Engineer: The target is a response regulator transcription factor from Chloroflexota.

Target sequence: MIKILLIDDEPNVIQGWRMRLALEDDLAVVGDARDLETAPLLARATQPDVILLDLMLTGRNGADLIPHLFKAAPGCRIIVVSIYDNAGNRYLAMQAGAAAFVAKQESPEMLLTTIRAVMA

Starting minibinder: MKKEKKELKKIKKKVRKKMKKFLKKADPKKKSVKEIKVVYKILLDLIKQALKQEGKKKLLLFVKYVKISKDIFEEMIKEAEKQ

Computed backbone of the complex, before any changes:
């Protein structure tokens, strides 16, 4: 069972992912957070295996969370998920220690494959 | 199961028409439009996976989630059009 924390500021996107991930027998969403303040607290409380992190959190760069998330859940893998897939955003995510970058435009199957791959 | 899969194909057609109409007048730079695109992709994927199901129990669970996701999608479009 892979434990997943969702970090995104749009409730409807969170609900969409919760429904989609709930259909996978090897995945469990253990929480969701919508802002920079609550995300590390929830990561500490839930100790997720994988964190799905949106870069654009209420006009702030979500990549700034990455060091705090590693401190809160030291064994986690972070997948950055963004509408904006460009070399700059990929570079910043990987420099901060993300295990992968997935464009939100990709099929949900690409994200599921990536979740399983970072846990391999 | 044939009845449920026919309903899913009808939902797929309806949501594709609605999205196409919405996108003709939508500003692609707006965050709300980008979020609608994400929810739309998840909805299409839920339908795709539901149509692949061979067991009735799992098919009904997918149909439930497709209907919830369809309602969310339609409400998001309605709110975006109100501005």
């Amino acid at each position: 069972m892979i434990k997943i924390l969702l970090i995104d500021d749009e409730p409807n996107v969170i609900q969409g992912w919760r429904m989609r991930l709930a259909l996978e027998d090897d995945l469990a969403v253990v929480g969701d957070a919508r802002d920079l303040e609550t995300a590390p607290l929830l990561a500490r409380a839930t100790q997720p295996d994988v964190i799905l992190l949106d870069l654009m959190l209420t006009g702030r760069n979500g990549a700034d969370l990455i060091p705090h998330l590693f401190k809160a859940a030291p064994g986690c893998r972070i997948i950055v998920v963004s509408i904006y897939d460009n070399a700059g955003n990929r570079y910043l995510a990987m420099q901060a220690g993300a295990a992968a970058f997935v464009a939100k435009q990709e099929s949900p199957e690409m994200l599921l494959t990536t979740i399983r791959a970072v846990m391999a | 199961m044939k009845k449920e899969k026919k309903e899913l194909k009808k939902i797929k057609k309806k949501v594709r028409k609605k999205m196409k109409k919405f996108l003709k007048k939508a500003d692609p730079k707006k965050k709300s439009v980008k979020e609608i695109k994400v929810v739309y992709k998840i909805l299409l994927d839920l339908i795709k996976q539901a149509l692949k199901q061979e067991g009735k129990k799992k098919l009904l669970l997918f149909v439930k989630y497709v209907k919830i996701s369809k309602d969310i999608f339609e409400e998001m479009i309605k709110e975006a059009e109100k501005q």

Analyst: All structures and binding effects here are computed predictions, not experimental findings.

Engineer: The first step is V39E+K41N+K48Q. Binder Val39 rests on target Asn12 and Val13, Lys41 touches target Gln105, and Lys48 forms a salt bridge with target Glu109. What happens?

Analyst: Predicted binding is sharply reduced, and no reliable pose emerges. Putting a charge against target Val13 and removing a salt bridge could both contribute.

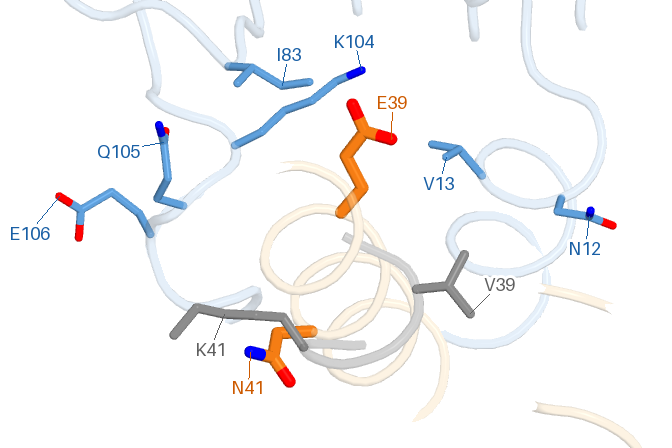
V39E+K41N overlaid on the parent's pose near target Asn12, Val13 and Gln105, with old side chains gray, new ones orange and target residues blue. These views use one predicted model apiece and draw its polar contacts as dashes; the description keeps to bonds found in a majority of the models.

Engineer: What about V39I+F62L+Y65G? Besides Val39, this changes binder Phe62 and Tyr65, which cover target Leu23, the tyrosine also reaching target Met19.

Analyst: The calculation strongly disfavors it. Binder Ile39 and Leu62 keep the old contacts, but Gly65 only grazes target Met19. Losing the ring, and putting flexible glycine in a helix, is the likeliest cost.

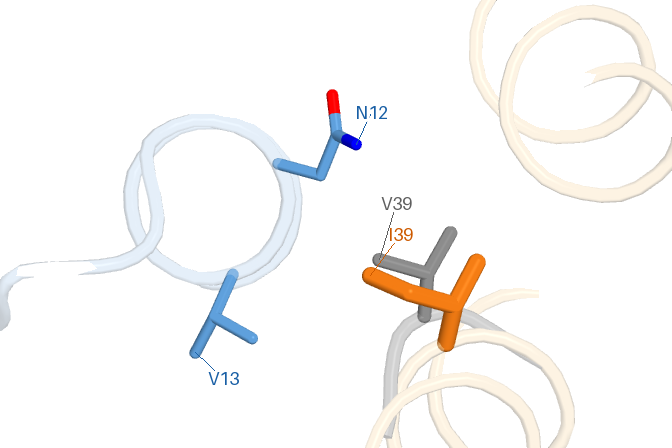
V39I beside target Asn12 and Val13.

Engineer: In K31E+K58M, binder Lys31 starts out paired with target Asp9, while Lys58 brushes target Leu23 and Asp25.

Analyst: This is predicted to be very damaging. Binder Glu31 only skims target Ile83 and Tyr84, and Met58 makes no lasting contact. Reversing the charge beside an acidic patch probably explains it.

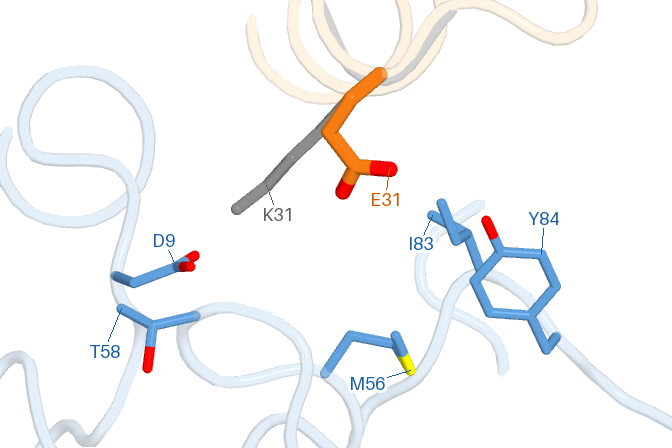
K31E with target Asp9, Ile83 and Tyr84.

Engineer: And E35Q+I68K+K78E? Binder Glu35 touches target Glu10 and Val13, close to the like charges of target Asp9 and Glu10. Binder Ile68 meets target Met19, and Lys78 has no steady partner.

Analyst: Predicted binding is essentially unchanged, so the start remains the parent. Binder Gln35 keeps target Glu10 but loses Val13, and Lys68 still meets target Met19. Any relief of repulsion seems small or offset.

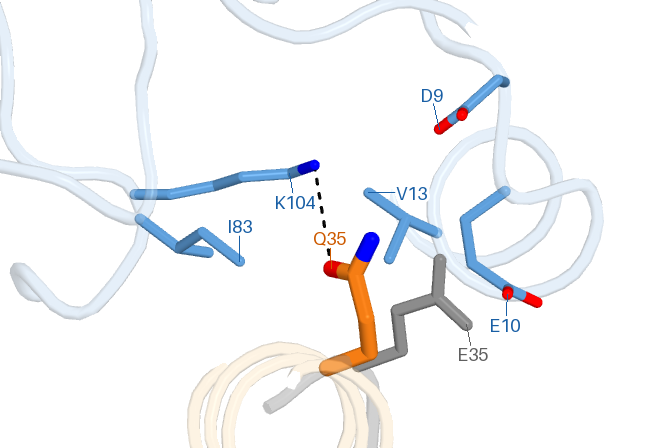
E35Q near target Asp9, Glu10 and Val13.

Engineer: E35Q+K41I+L61K repeats that glutamine while replacing binder Lys41, on target Gln105, and Leu61, on target Leu23.

Analyst: Predicted binding is improved, and this becomes the parent. Binder Ile41 and Lys61 keep those partners, and Gln35 lies against target Glu10. Since E35Q brought no gain in other company, Ile41 packing may matter more, though no swap is isolated.

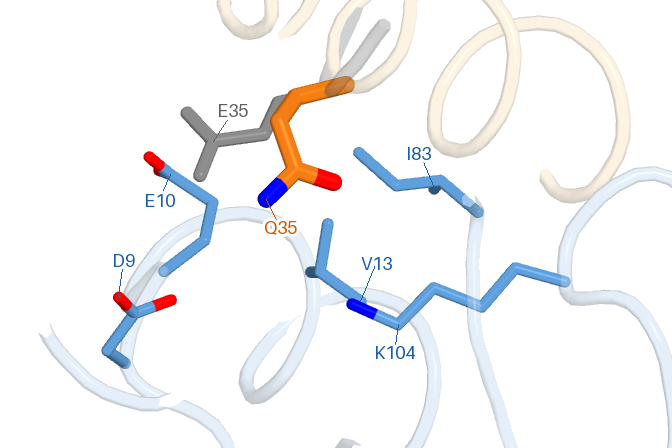
E35Q among target Asp9, Glu10, Val13 and Lys104.

Engineer: How does A50G+K52L+I68K fare? Binder Ala50 has no stable contact, Lys52 grazes target Glu109, and Ile68 sits on target Met19.

Analyst: It is predicted to be tolerated, without gain, and is not kept. Binder Gly50 and Leu52 stay off the target, while Lys58 gains a hydrogen bond to target Leu23's backbone. Binder Lys68 retains the methionine contact, presumably through its hydrocarbon stem.

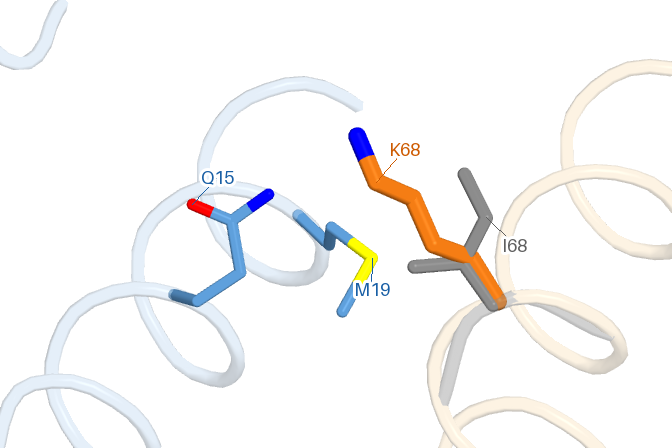
I68K beside target Gln15 and Met19.

Engineer: Next is L46G+K52R+K61R. Binder Leu46 leans on target Arg20, Lys52 skims target Glu109, and Lys61 touches target Leu23.

Analyst: These swaps are predicted to destabilize the complex greatly. Binder Arg61 hydrogen-bonds to target Ala22's backbone, Arg52 finds no partner, and Gly46 hardly reaches target Arg20. The glycine probably leaves a gap and loosens its helix.

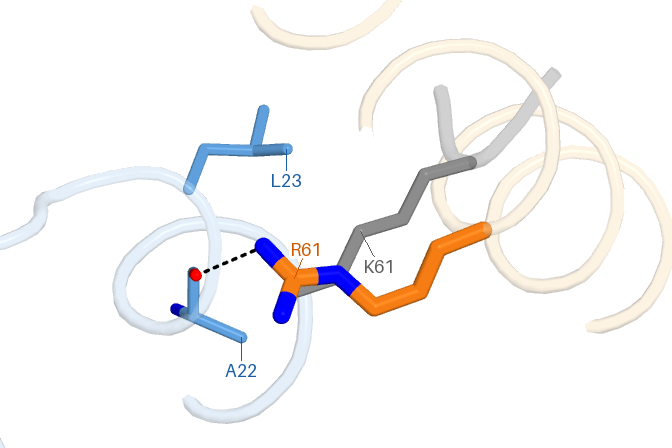
K61R with target Ala22 and Leu23.

Engineer: What of D45E+F62L? Binder Asp45 bridges to target Arg20, touches target Pro108 and lies near target Glu109. Binder Phe62 covers target Leu23.

Analyst: Predicted binding is reduced. Both replacements keep their partners, but binder Lys48 loses its salt bridge to target Glu109. The longer acid may disturb this cluster of charges.

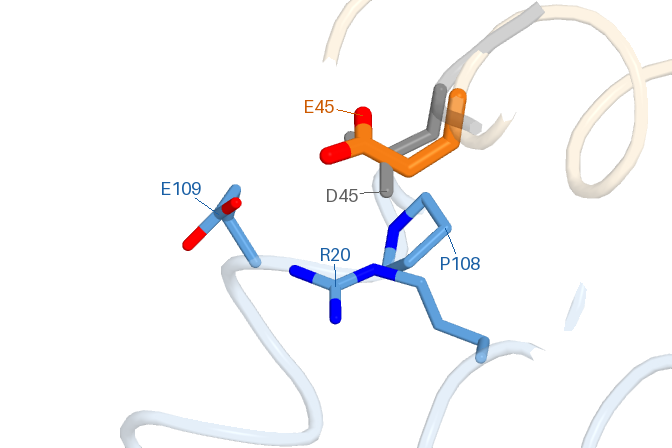
D45E with target Arg20, Pro108 and Glu109.

Engineer: D45E+I72S+M76Q combines that swap with changes to binder Ile72, on target Asn12 and Gln15, and Met76, also on target Asn12.

Analyst: The calculation disfavors it. Binder Ser72 hydrogen-bonds to target Asn12, but Gln76 barely reaches it. Binder Val38 and Val39 leave target Val13, and Lys31 loses its salt bridge, suggesting a shifted fit.

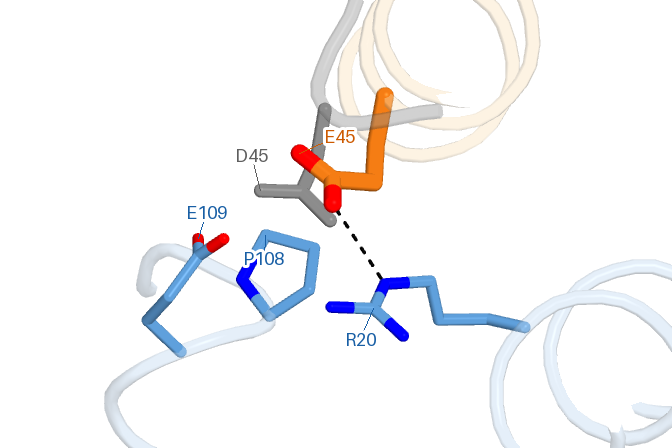
D45E beside target Arg20, Pro108 and Glu109.

Engineer: Consider Q35M+I41K+S69A. Binder Gln35 contacts target Glu10, Ile41 contacts target Gln105, and Ser69 brushes target Met19.

Analyst: That is predicted to be damaging. Binder Met35 adds target Ile83 and Ala69 changes little, but Lys41 only skims target Gln105 and Pro108. This fits a useful role for isoleucine, although binder Lys31 also switches from target Asp9 to Glu10.

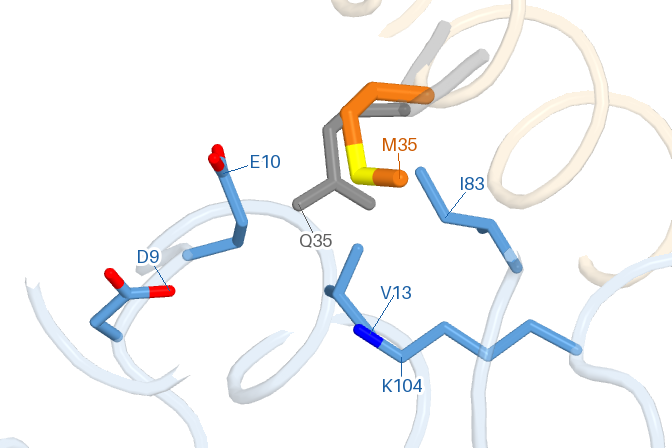
Q35M near target Glu10 and Ile83.

Engineer: And Q35H+V39N+K48R? Binder Gln35 meets target Glu10, Val39 meets target Asn12 and Val13, and Lys48 pairs with target Glu109.

Analyst: Predicted binding is greatly reduced. Binder His35 gains a hydrogen bond to target Lys104 and Arg48 keeps the pairing, but Asn39 makes only faint contact and Lys31 loses target Asp9. A polar residue probably suits target Val13 poorly.

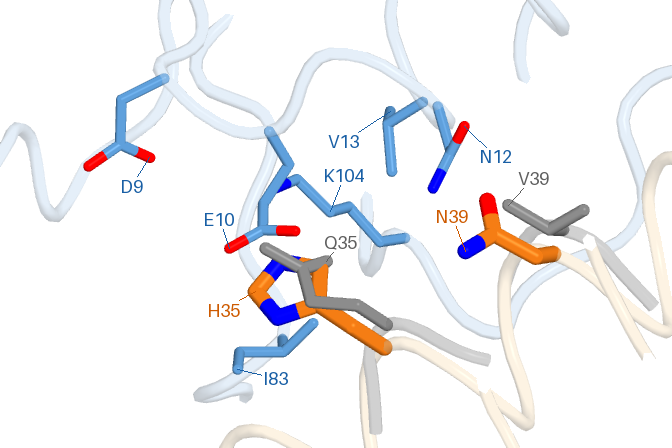
Q35H+V39N with target Glu10, Asn12, Val13 and Lys104.

Engineer: K31A+L46Y changes the binder's partners for target Asp9 and Arg20. What follows?

Analyst: The pair is strongly disfavored by the calculation. Binder Ala31 cannot form the salt bridge. Binder Tyr46 spreads over target Met19, Arg20 and Leu23, while binder Lys61 and Tyr65 lose that leucine. Lost charge and crowding are both plausible causes.

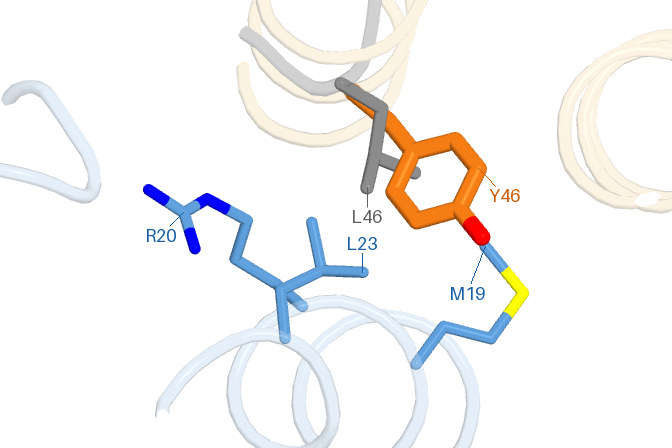
L46Y against target Met19, Arg20 and Leu23.

Engineer: D45Q+L46E replaces two binder residues that engage target Arg20.

Analyst: It is predicted to destabilize the complex severely. Binder Gln45 hydrogen-bonds to target Arg20 and Glu109, while Glu46 makes only glancing contacts. Those bonds apparently cannot replace the salt bridge and leucine packing.

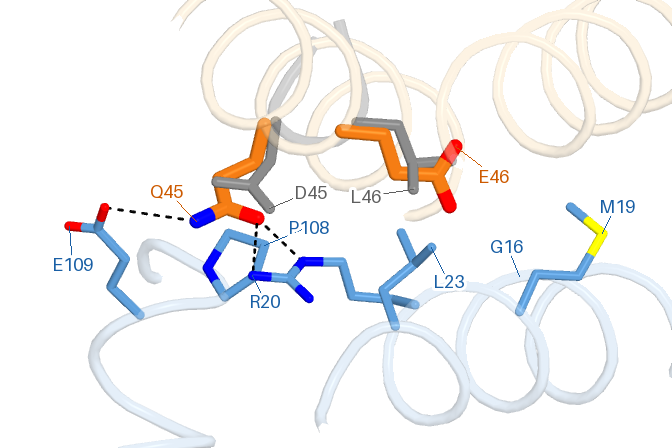
D45Q+L46E near target Arg20, Leu23 and Glu109.

Engineer: How about D45E+M76L, where the old side chains meet target Arg20 and Asn12, respectively?

Analyst: Predicted binding is steeply reduced. Both contacts survive, though binder Val39 loses target Val13 and Lys61 loses target Leu23. The contacts do not explain so large a drop.

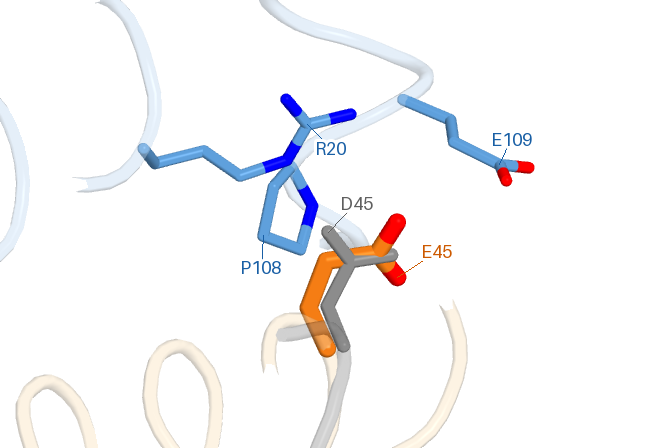
D45E alongside target Arg20, Pro108 and Glu109.

Engineer: In K30S+Q35E+V39F, binder Lys30 is a loop residue without steady contact, Gln35 touches target Glu10, and Val39 touches target Asn12 and Val13.

Analyst: Predicted binding is about unchanged, and the parent stays. Binder Ser30 remains free, Glu35 sits near target Asp8 and Asp9, and Phe39 lies on target Asn12 and Gly16. Position 39 seems to accept a larger nonpolar group.

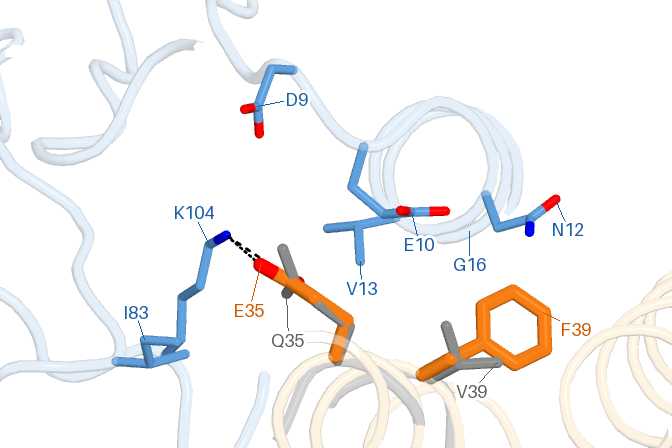
Q35E+V39F with target Asp9, Glu10, Asn12 and Gly16.

Engineer: What does E54T+F62K do? Binder Glu54 is in a loop with no steady target contact, and Phe62 rests on target Leu23.

Analyst: It is predicted to be advantageous and becomes the parent. Binder Thr54 stays unengaged, Lys62 holds target Leu23 as Lys61 lets go, and Gln49 settles on target Arg20 and Leu23. That repacking or the more positive charge may help, but the swaps cannot be separated.

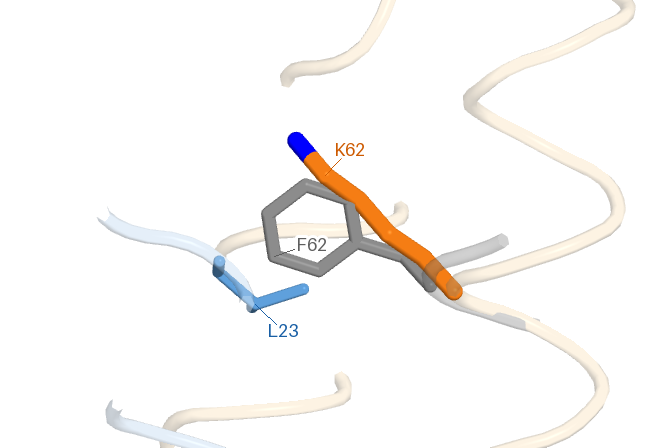
F62K beside target Leu23.

Engineer: Then I41T+D45E+L46E? Binder Ile41 meets target Gln105, while Asp45 and Leu46 both engage target Arg20.

Analyst: The calculation heavily disfavors it and gives no dependable pose. Trading nonpolar packing for polar groups may be responsible, alongside the longer acid.

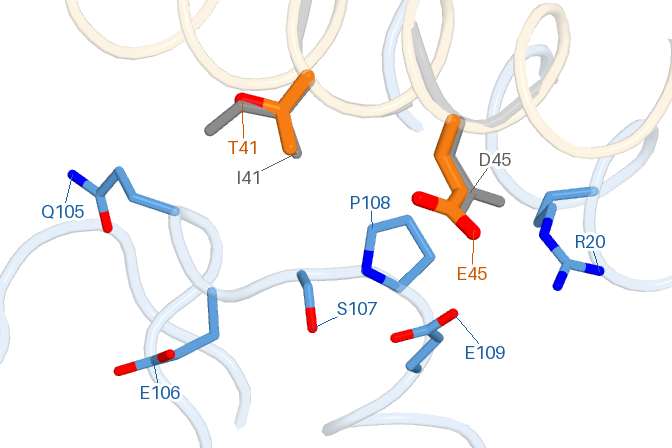
D45E+I41T overlaid on the parent's pose near target Arg20, Gln105 and Glu109.

Engineer: And K31R+I68K+S69A? Binder Lys31 pairs with target Asp9, while Ile68 rests on target Met19 and Ser69 grazes it.

Analyst: The set is predicted to be tolerated, with no advantage, so it is not kept. Binder Arg31 bridges to target Asp9 and Asp54 and hydrogen-bonds to target Met56's backbone. The other two positions keep their contacts. Positive charge seems to matter more than extra bonds.

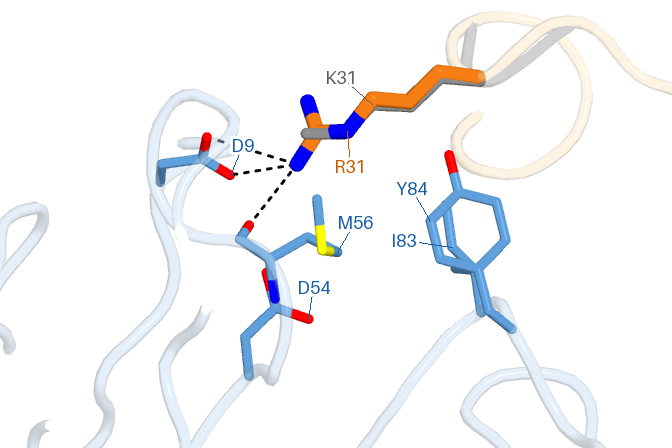
K31R with target Asp9, Asp54 and Met56.

Engineer: Which design comes out best overall?

Analyst: The calculation favors the one carrying E35Q+K41I+L61K and E54T+F62K, which has a confidently predicted interface.

Final sequence: MKKEKKELKKIKKKVRKKMKKFLKKADPKKKSVKQIKVVYIILLDLIKQALKQTGKKKLLKKVKYVKISKDIFEEMIKEAEKQ

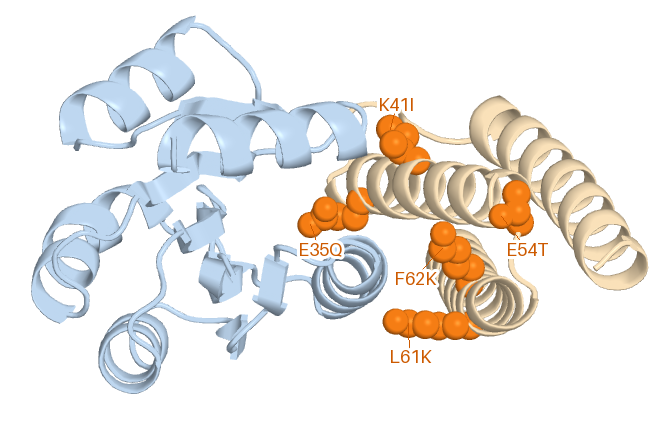
The final complex, with the target pale blue, the binder pale orange and side chains that differ from the start as orange spheres.

Engineer: So what does this target want from a binder?

Analyst: The swaps came in groups, so individual preferences are inferred. On the binder's second helix, the predictions favor a positive residue at 31 for target Asp9, nonpolar side chains at 39 and 41 for target Asn12, Val13 and Gln105, Asp45 and Leu46 for target Arg20, and a positive residue at 48 for target Glu109. Binder Val38 and Ile42 also pack there but were never varied.

On the third helix, they favor keeping binder Tyr65 over target Met19 and Leu23, and more tentatively Ile72 and Met76 on target Asn12. Lysine is accommodated at binder positions 61, 62 and 68.

They disfavor removing the positive charge at binder position 31, polar residues at 39, glycine at 46 or 65, tyrosine or glutamate at 46, and even the conservative lengthening of Asp45 to glutamate.